# Editing a nanobody against GrpE

The target was protein GrpE from Actinomycetes.

Target sequence: MNKERLEITEPALRRLLEERTADLQRVKAEYDNYRKQVRRDRMAVREIAVANVLRALLPVLDAVDRMCVHEPITPGPNDVTDALHTQLGALGLQSFGEKGDAFDPAFHDAVAHHVSSDADRLTCSQVLRLGYRVGDHLLRPAHVEVTGPPRPDGNPRPGLGTGS

Starting nanobody, numbered sequentially rather than by an antibody scheme: QVQLVESGGGLVQPGGSLRLSCAASGRGFLITFINWVRQPPGKGLEWVSGIGFTPAQAVYADSVEGRFTIIRDNDKKMVYLQMTSLKTEDTAVYYCAKDTGGNREPGEFLRSEGQGTQVTVSS

The predicted pose of the binder on its target:
């Protein structure tokens, strides 16, 4: 009886099919991973380019903000500001940094630290300069003054830049 | 700076729908990320949803995704929260809030404006 020859032939063909199938699945997975990486790389380059252009425009935004503080609100300057904000908003620009925000060193740069016995945590007590981001890219932090509780033993304050 | 006022709350039955409105005034709305946060009875603030300039920038808390839709009308300077399939646990005072720094940190949302709008879901 040729049971071994029949079993060896059939199991060998099954094993070969399984191996080729696994090879195809592996190659497809590698190809799919490669395509995902190329797509991420192209999207990242575009985002960086947009971020760099918007970062260069931040002084213009600051000048517009100063103009609005020093002059009465009138239709002409307000229309220009809205048109500018429309285009920048469409590119993904977002402003942040408001009085009352919890302090977050990833997004706020504390230029002054005040102590109040009424404070229960560090908060932005004044906003000196708006922060900006586009998507996940931080263009610049907000410049803020923070107010927080007294430290338990009077140690030096760690909140101003932490690098001091 | 942009100022925000909420409206549109009310009493609805479970499974019902409601649309909240957030009216903006002042400058900066078009580059401000707008959020909805809520405060359930006897609980802290909970982040619900946020939106940037375009619909592609809409984000949702897991508890409301698929049921709520945040909508922004830049021409009218309005943000809406379309709520559907409402549950009793959606009962809260709802606030719109600006500029979470994109952090969307739920426990640190501070109302800067508005009295909020009450949504009550009960049979």
């Amino acid at each position: 009886m040729n049971k071994e020859r029949l079993e060896i032939t059939e199991p060998a063909l099954r094993r070969l099919l399984e191996e080729r199938t696994a090879d195809l699945q592996r190659v497809k997975a590698e190809y799919d991973n490669y395509r995902k990486q190329v797509r991420r790389d192209r999207m990242a380059v575009r985002e960086i380019a947009v971020a760099n252009v918007l970062r260069a425009l931040l002084p213009v935004l600051d000048a517009v903000d100063r103009m609005c503080v020093h002059e009465p609100i009138t239709p002409g300057p307000n229309d220009v500001t809205d048109a500018l904000h429309t285009q920048l908003g469409a590119l993904g620009l977002q402003s942040f940094g408001e009085k009352g925000d919890a302090f977050d060193p990833a997004f706020h740069d504390a230029v002054a630290h005040h102590v109040s016995s009424d404070a229960d945590r560090l908060t932005c007590s004044q906003v000196l300069r708006l922060g900006y981001r586009v998507g996940d890219h931080l263009l610049r932090p907000a410049h803020v003054e923070v107010t927080g509780p007294p430290r338990p033993d009077g140690n030096p304050r760690p909140g101003l830049g932490t690098g001091s | 700076q942009v100022q925000l006022v909420e409206s549109g709350g009310g009493l609805v039955q479970p499974g019902g729908s409601l649309r909240l409105s957030c009216a903006a005034s002042g400058r900066g709305f078009l580059i401000t990320f707008i959020n909805w946060v809520r405060q359930p009875p006897g609980k802290g603030l909970e982040w619900v949803s946020g939106i940037g300039f375009t619909p592609a920038q809409a984000v949702y808390a897991d508890s409301v995704e698929g049921r709520f839709t945040i909508i922004r009308d830049n021409d009218k300077k309005m943000v809406y929260l379309q709520m559907t399939s409402l549950k009793t646990e959606d009962t809260a005072v709802y606030y719109c809030a600006k500029d979470t720094g994109g952090n969307r940190e739920p426990g640190e949302f501070l109302r800067s404006e508005g009295q909020g709008t009450q949504v009550t879901v009960s049979s």

All complexes here were modelled, and the binding outcomes are predictions drawn from them rather than measurements.

Variant 1. Once Leu30 to Gly, Phe33 to Arg and Thr54 to Asn were in the binder, predicted affinity was about the same. Leu30 had rested against target Asp82, His85 and Thr86, whereas glycine only grazed that helix. Arg33 kept little of phenylalanine's contact with target Gln94, and position 54 stayed disengaged. Binder Ile31 gained packing on target Leu88 and Leu93, perhaps offsetting the losses. The starting design remained the incumbent.

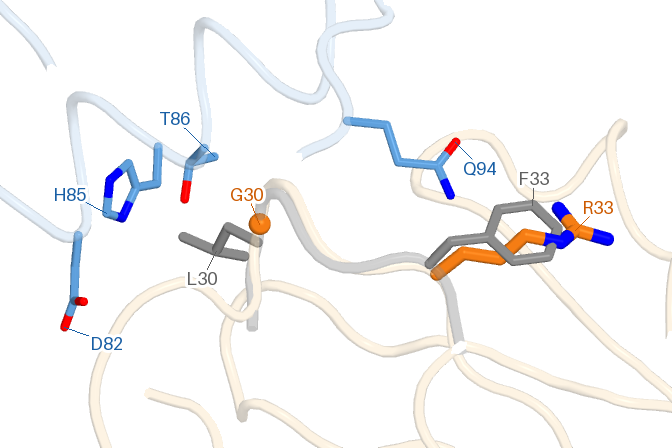
Leu30 to Gly and Phe33 to Arg, with old side chains gray, new ones orange, and target Asp82, His85, Thr86 and Gln94 blue. Throughout, dashed lines are the polar contacts of just the one model drawn; a bond that most other predictions lack is treated as absent in the text.

Variant 2. Once Leu30 to Ala, Phe53 to Tyr and Thr100 to Ser were introduced, the modelled interaction strengthened. Ala30 retained only target His85, while Tyr53 kept a ring against target Thr86, Gly89 and Ala90. Unlike the disengaged threonine, Ser100 met target Asp101 and made a backbone hydrogen bond to target His108. Binder Ile31 added target Leu88 and Leu93, and binder Arg111 added target Asp101, although binder Lys77 lost its salt bridge to target Asp82. No single edit could be credited, and all three entered the incumbent.

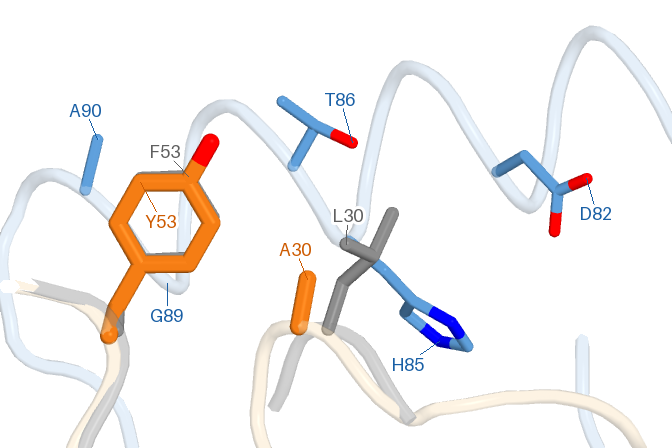
Phe53 to Tyr and Leu30 to Ala beside target Asp82, His85, Thr86, Gly89 and Ala90.

Variant 3. Thr54 to Asn alone was predicted to leave the binder about as able to bind. Asparagine merely brushed target Ala90, suggesting a position at the rim. Binder Arg27 gained a hydrogen bond to target Asn78, while binder Arg111 lost one to the backbone of target Gly100. The edit was not kept.

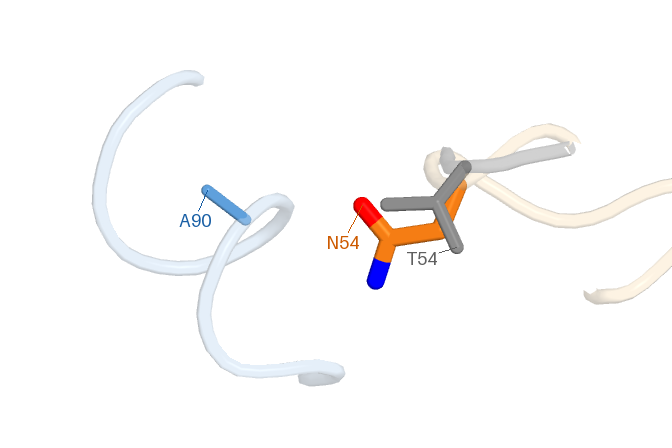
Thr54 to Asn beside target Ala90.

Variant 4. Relative to the incumbent, Tyr53 to Trp with Ser100 to Trp lowered predicted affinity sharply. Trp53 covered the same residues as tyrosine, but Trp100 exchanged serine's partners for target Phe96 and Phe107. Binder Asp99 lost its salt bridge to target Arg133, and binder Phe109 left target Asp104. The added bulk may have displaced the surrounding loop, and both edits were dropped.

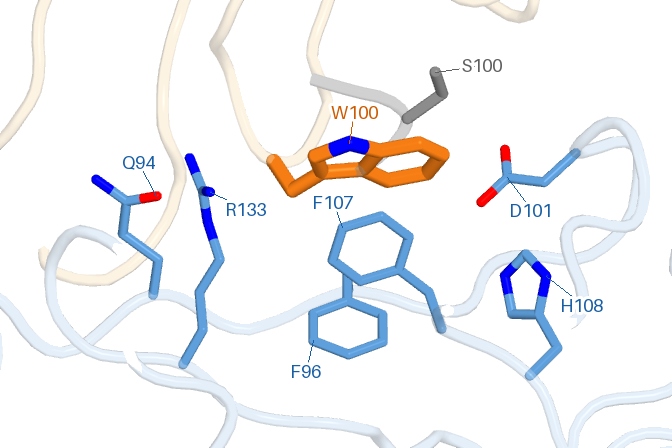
Ser100 to Trp, with the old binder laid onto the new pose, near target Phe96, Asp101, Phe107 and His108.

Variant 5. Once Ile31 to Val, Ser100 to Leu and Arg104 to His were in the sequence, expected affinity was far lower. Ile31 had nestled against target His85, Leu88 and Leu93, Ser100 had bonded to target His108, and Arg104 had sat near the likewise positive target Arg133. The variant could not be placed reliably, so its contacts offered no explanation. The incumbent stood.

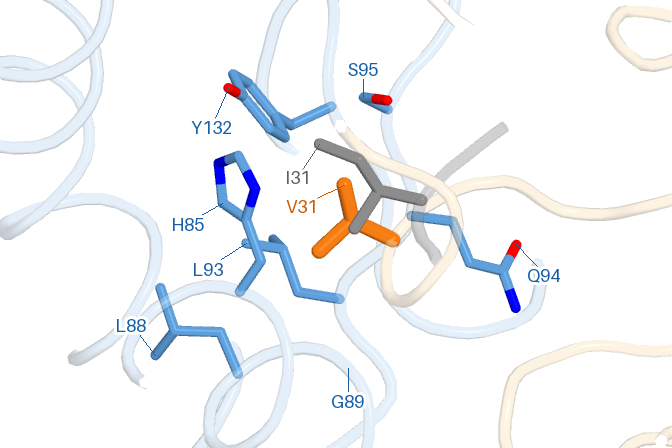
Ile31 to Val with target His85, Leu88, Leu93 and Ser95.

Variant 6. Once Asp99 to Val was introduced, the computed interaction strengthened. Aspartate had formed a salt bridge with target Arg133, whereas valine had no stable target partner. Binder Lys98 also stopped packing on target Glu98, and binder Ser100 lost its bond to target His108. These losses did not explain the gain. Possibly, stripping water from the aspartate had cost more than its salt bridge repaid. Val99 joined the incumbent.

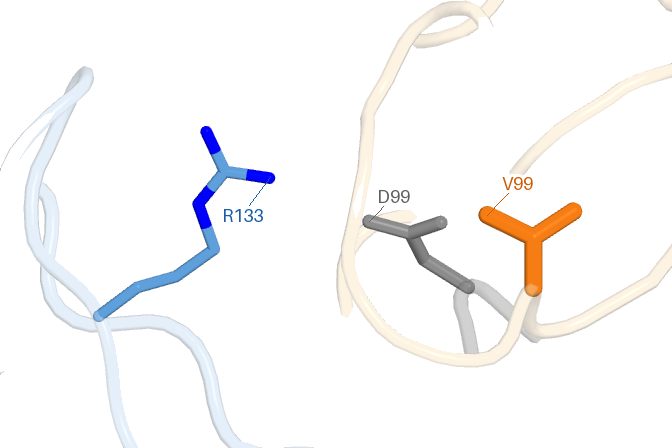
Asp99 to Val beside target Arg133.

Variant 7. Gly107 to Pro with Leu110 to Tyr was predicted to leave the binder better able to bind. Glycine's faint contact and leucine's backbone hydrogen bond, both with target Arg121, disappeared, and neither replacement engaged the target steadily. However, binder Ser100 bonded to target His108 again and to the backbone of target Ala102. Binder Lys98 repacked on target Glu98, while binder Ile31 left target Leu88. Proline restricts backbone motion, so the benefit may have come through loop shape, though neither edit was tested alone. Both were carried forward.

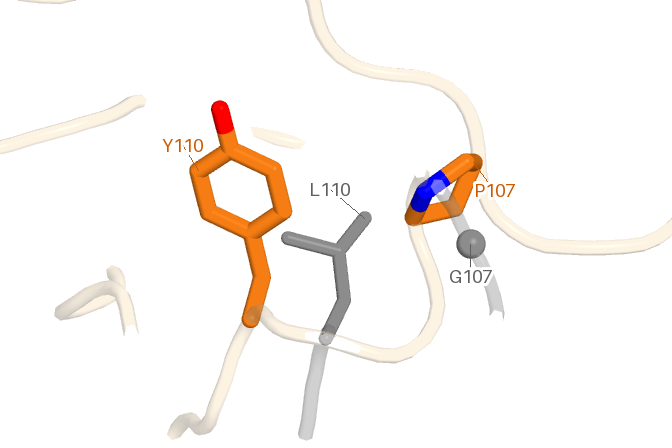
Leu110 to Tyr and Gly107 to Pro, with no target residue near enough to draw.

Variant 8. Against this incumbent, Thr54 to Leu with Gly102 to Ser lowered predicted affinity. Leucine, like threonine, only skimmed target Ala90. Glycine had lightly touched target Phe107 and Arg133, and serine settled more firmly on that phenylalanine. The contacts left the decline unexplained, though the loop may have needed glycine's flexibility. Neither edit was kept.

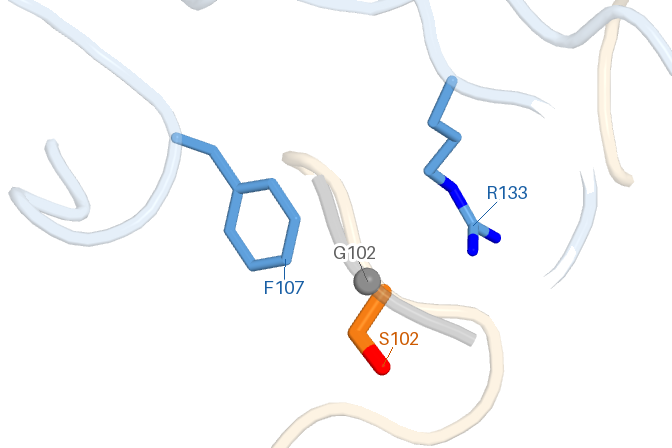
Gly102 to Ser beside target Phe107 and Arg133.

Variant 9. With Arg27 to Leu, Gly52 to Ser and Arg111 to Tyr in place, computed affinity was far lower. Arg27 had lain against target Cys68 and Thr81, Gly52 had grazed target Gln94, and Arg111 had formed salt bridges with target Glu98 and Asp101. No trustworthy arrangement emerged for the variant. Removing a positive charge from that acidic patch was one plausible cause, and the edits were discarded.

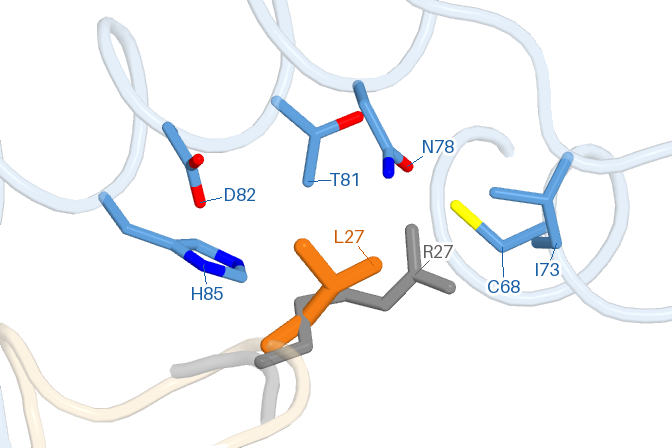
Arg27 to Leu with target Cys68, Asn78, Thr81 and Asp82.

Variant 10. Once Gly101 to Met and Gly102 to Glu were introduced, the modelled interaction weakened greatly. Met101 traded a backbone hydrogen bond to target Arg133 for packing on target Asp104 and Phe107, while Glu102 formed a salt bridge with that arginine. Binder Ser100 lost its hydrogen bonds, and binder Glu105 left target Phe107. The new contacts seemingly came at the expense of the loop's fit, and the incumbent kept its glycines.

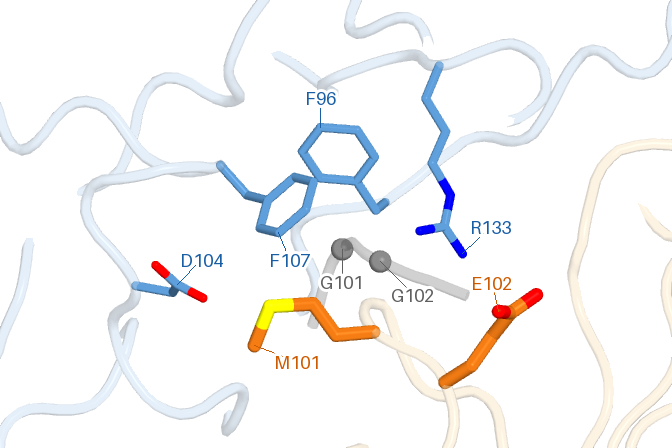
Gly101 to Met and Gly102 to Glu near target Phe96, Asp104, Phe107 and Arg133.

Variant 11. Arg27 to Phe with Asn103 to Gln was expected to leave the binder much less able to bind. Phe27 abandoned target Cys68 and Thr81 and only brushed target Glu98. Gln103 still lay against target Arg133 but lacked asparagine's hydrogen bond. Binder Lys98 switched its salt bridge from target Glu98 to Asp101, and binder Ile31 left target Leu93, suggesting a shifted binder. The incumbent was retained.

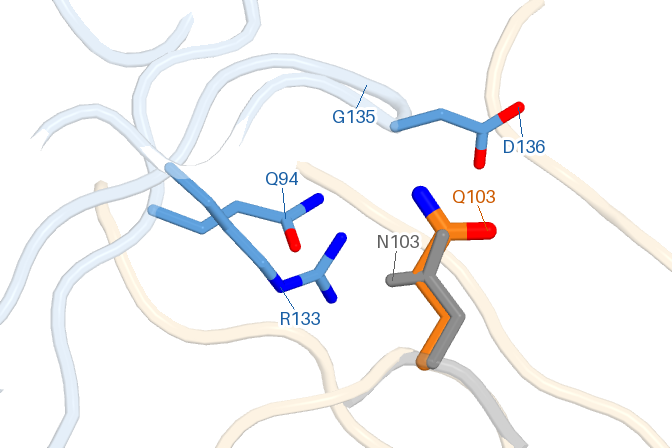
Asn103 to Gln near target Gln94, Arg133, Gly135 and Asp136.

Variant 12. Compared with the incumbent, Gly28 to Phe lowered predicted affinity. The ring packed on target His85, which glycine had scarcely reached. Contacts appeared elsewhere with target Cys68, Gly89 and Ala90, but binder Lys98 lost its packing on target Glu98. The contacts gave no clear reason, although replacing glycine may have strained the backbone. The edit was dropped.

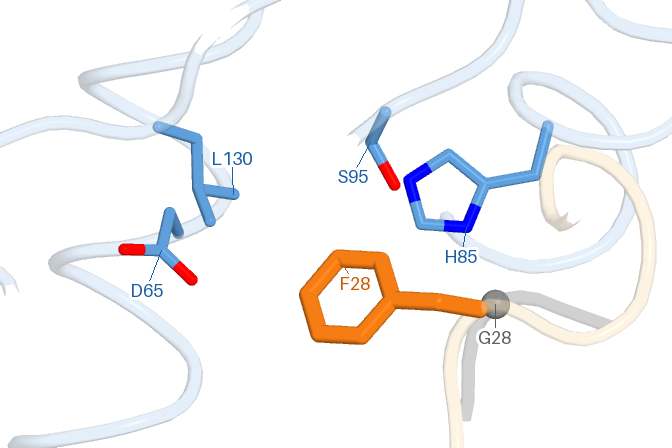
Gly28 to Phe with target Asp65, His85, Ser95 and Leu130.

Variant 13. Once Ile31 to Phe, Gly52 to Ala and Thr54 to Ala were in the sequence, predicted affinity was far lower. Phe31 kept isoleucine's partners and added target Leu88, Gly89, Gln94 and Tyr132. Ala52 made no lasting contact, and Ala54 settled on target Ala90. Meanwhile, binder Phe33 lost target Gln94 and binder Tyr53 lost target Thr86, so the larger residues may have crowded their neighbours. None was kept.

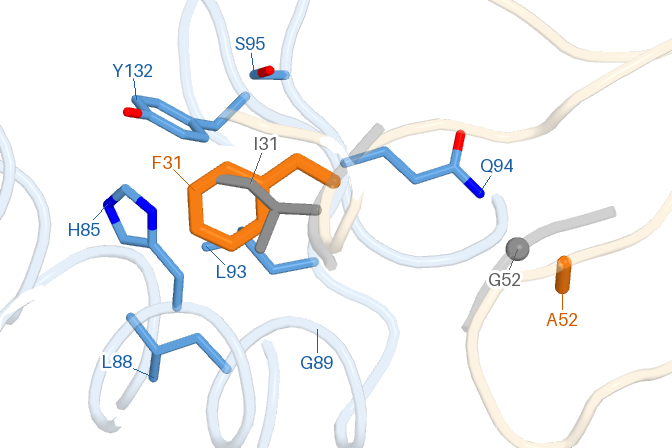
Ile31 to Phe and Gly52 to Ala near target His85, Leu88, Leu93, Gln94, Ser95 and Tyr132.

Variant 14. Once Asn103 to Arg was introduced, the computed interaction weakened. Arginine gained a salt bridge to target Asp136 and still packed on target Arg133, but it replaced a hydrogen bond to that residue with a nearby like charge. That exchange probably outweighed the new bridge, and Asn103 stayed.

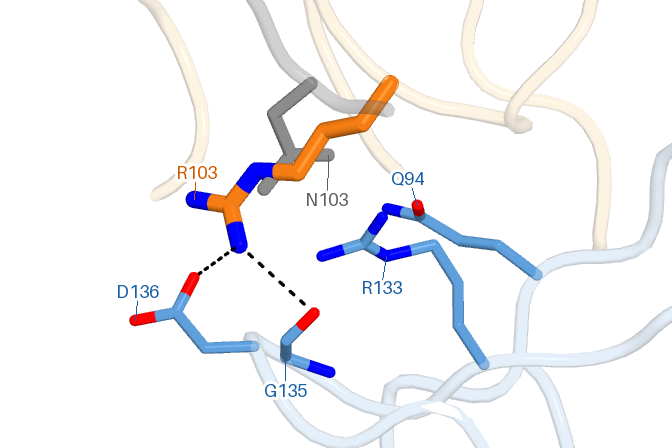
Asn103 to Arg near target Gln94, Arg133, Gly135 and Asp136.

Variant 15. Ile31 to Gln, Val99 to Arg and Glu105 to Arg were together predicted to leave the binder far less able to bind. Ile31 had supplied nonpolar packing on target His85, Leu93 and Ser95. Val99 had grazed target Phe96 and Asp101, and Glu105 had leaned on target Phe107 near the likewise negative Asp104. The variant's placement was too uncertain to show which change mattered, and the incumbent stood.

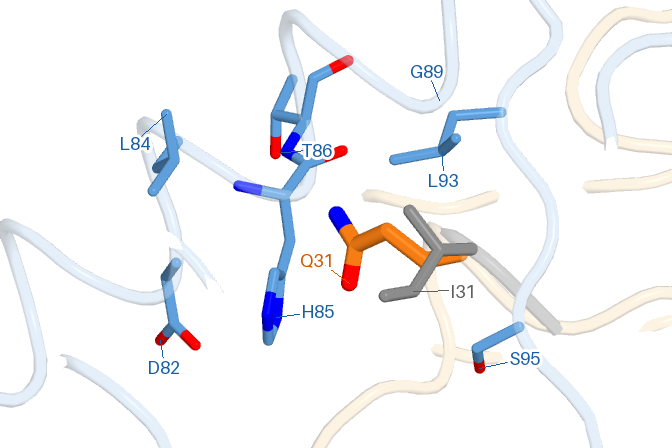
Ile31 to Gln, with the variant laid onto the earlier design's pose, near target His85, Leu93 and Ser95.

The best design was variant 7, with a confidently modelled interface and far better predicted binding than the start. It carried Leu30 to Ala, Phe53 to Tyr, Asp99 to Val, Thr100 to Ser, Gly107 to Pro and Leu110 to Tyr.

Final sequence: QVQLVESGGGLVQPGGSLRLSCAASGRGFAITFINWVRQPPGKGLEWVSGIGYTPAQAVYADSVEGRFTIIRDNDKKMVYLQMTSLKTEDTAVYYCAKVSGGNREPPEFYRSEGQGTQVTVSS

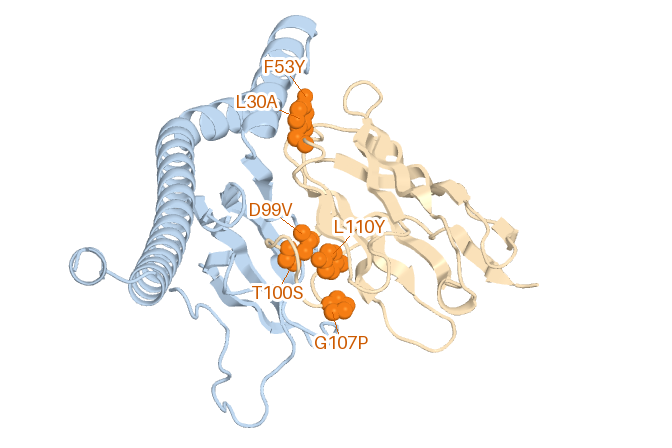
The whole final complex, with the target pale blue, the binder pale orange and side chains that differ from the start as orange spheres.

Along the target's helices and adjoining strand, the predictions favored a nonpolar, medium-sized binder Ile31, packed on target His85 and Leu93 and paired backbone to backbone with target Ser95. Around it, the favored binder had a small Ala30, a long Arg27 against target Cys68 and Thr81, Phe33 on target Gln94, and an aromatic Tyr53 across target Thr86, Gly89 and Ala90.

In the binder's long loop, they favored valine over aspartate at 99, a small hydrogen-bonding Ser100, glycines at 101 and 102, neutral Asn103 against target Arg133, and Pro107 together with Tyr110. Positive binder Lys98 and Arg111 complemented the acidic patch of target Glu98 and Asp101. The predictions disfavored phenylalanine at binder position 28 and arginine at 103. Less certainly, because those edits came in groups, they also disfavored replacing binder Ile31, Arg27 or Arg111, and adding bulk at positions 52 and 100 to 102, even where it created new contacts.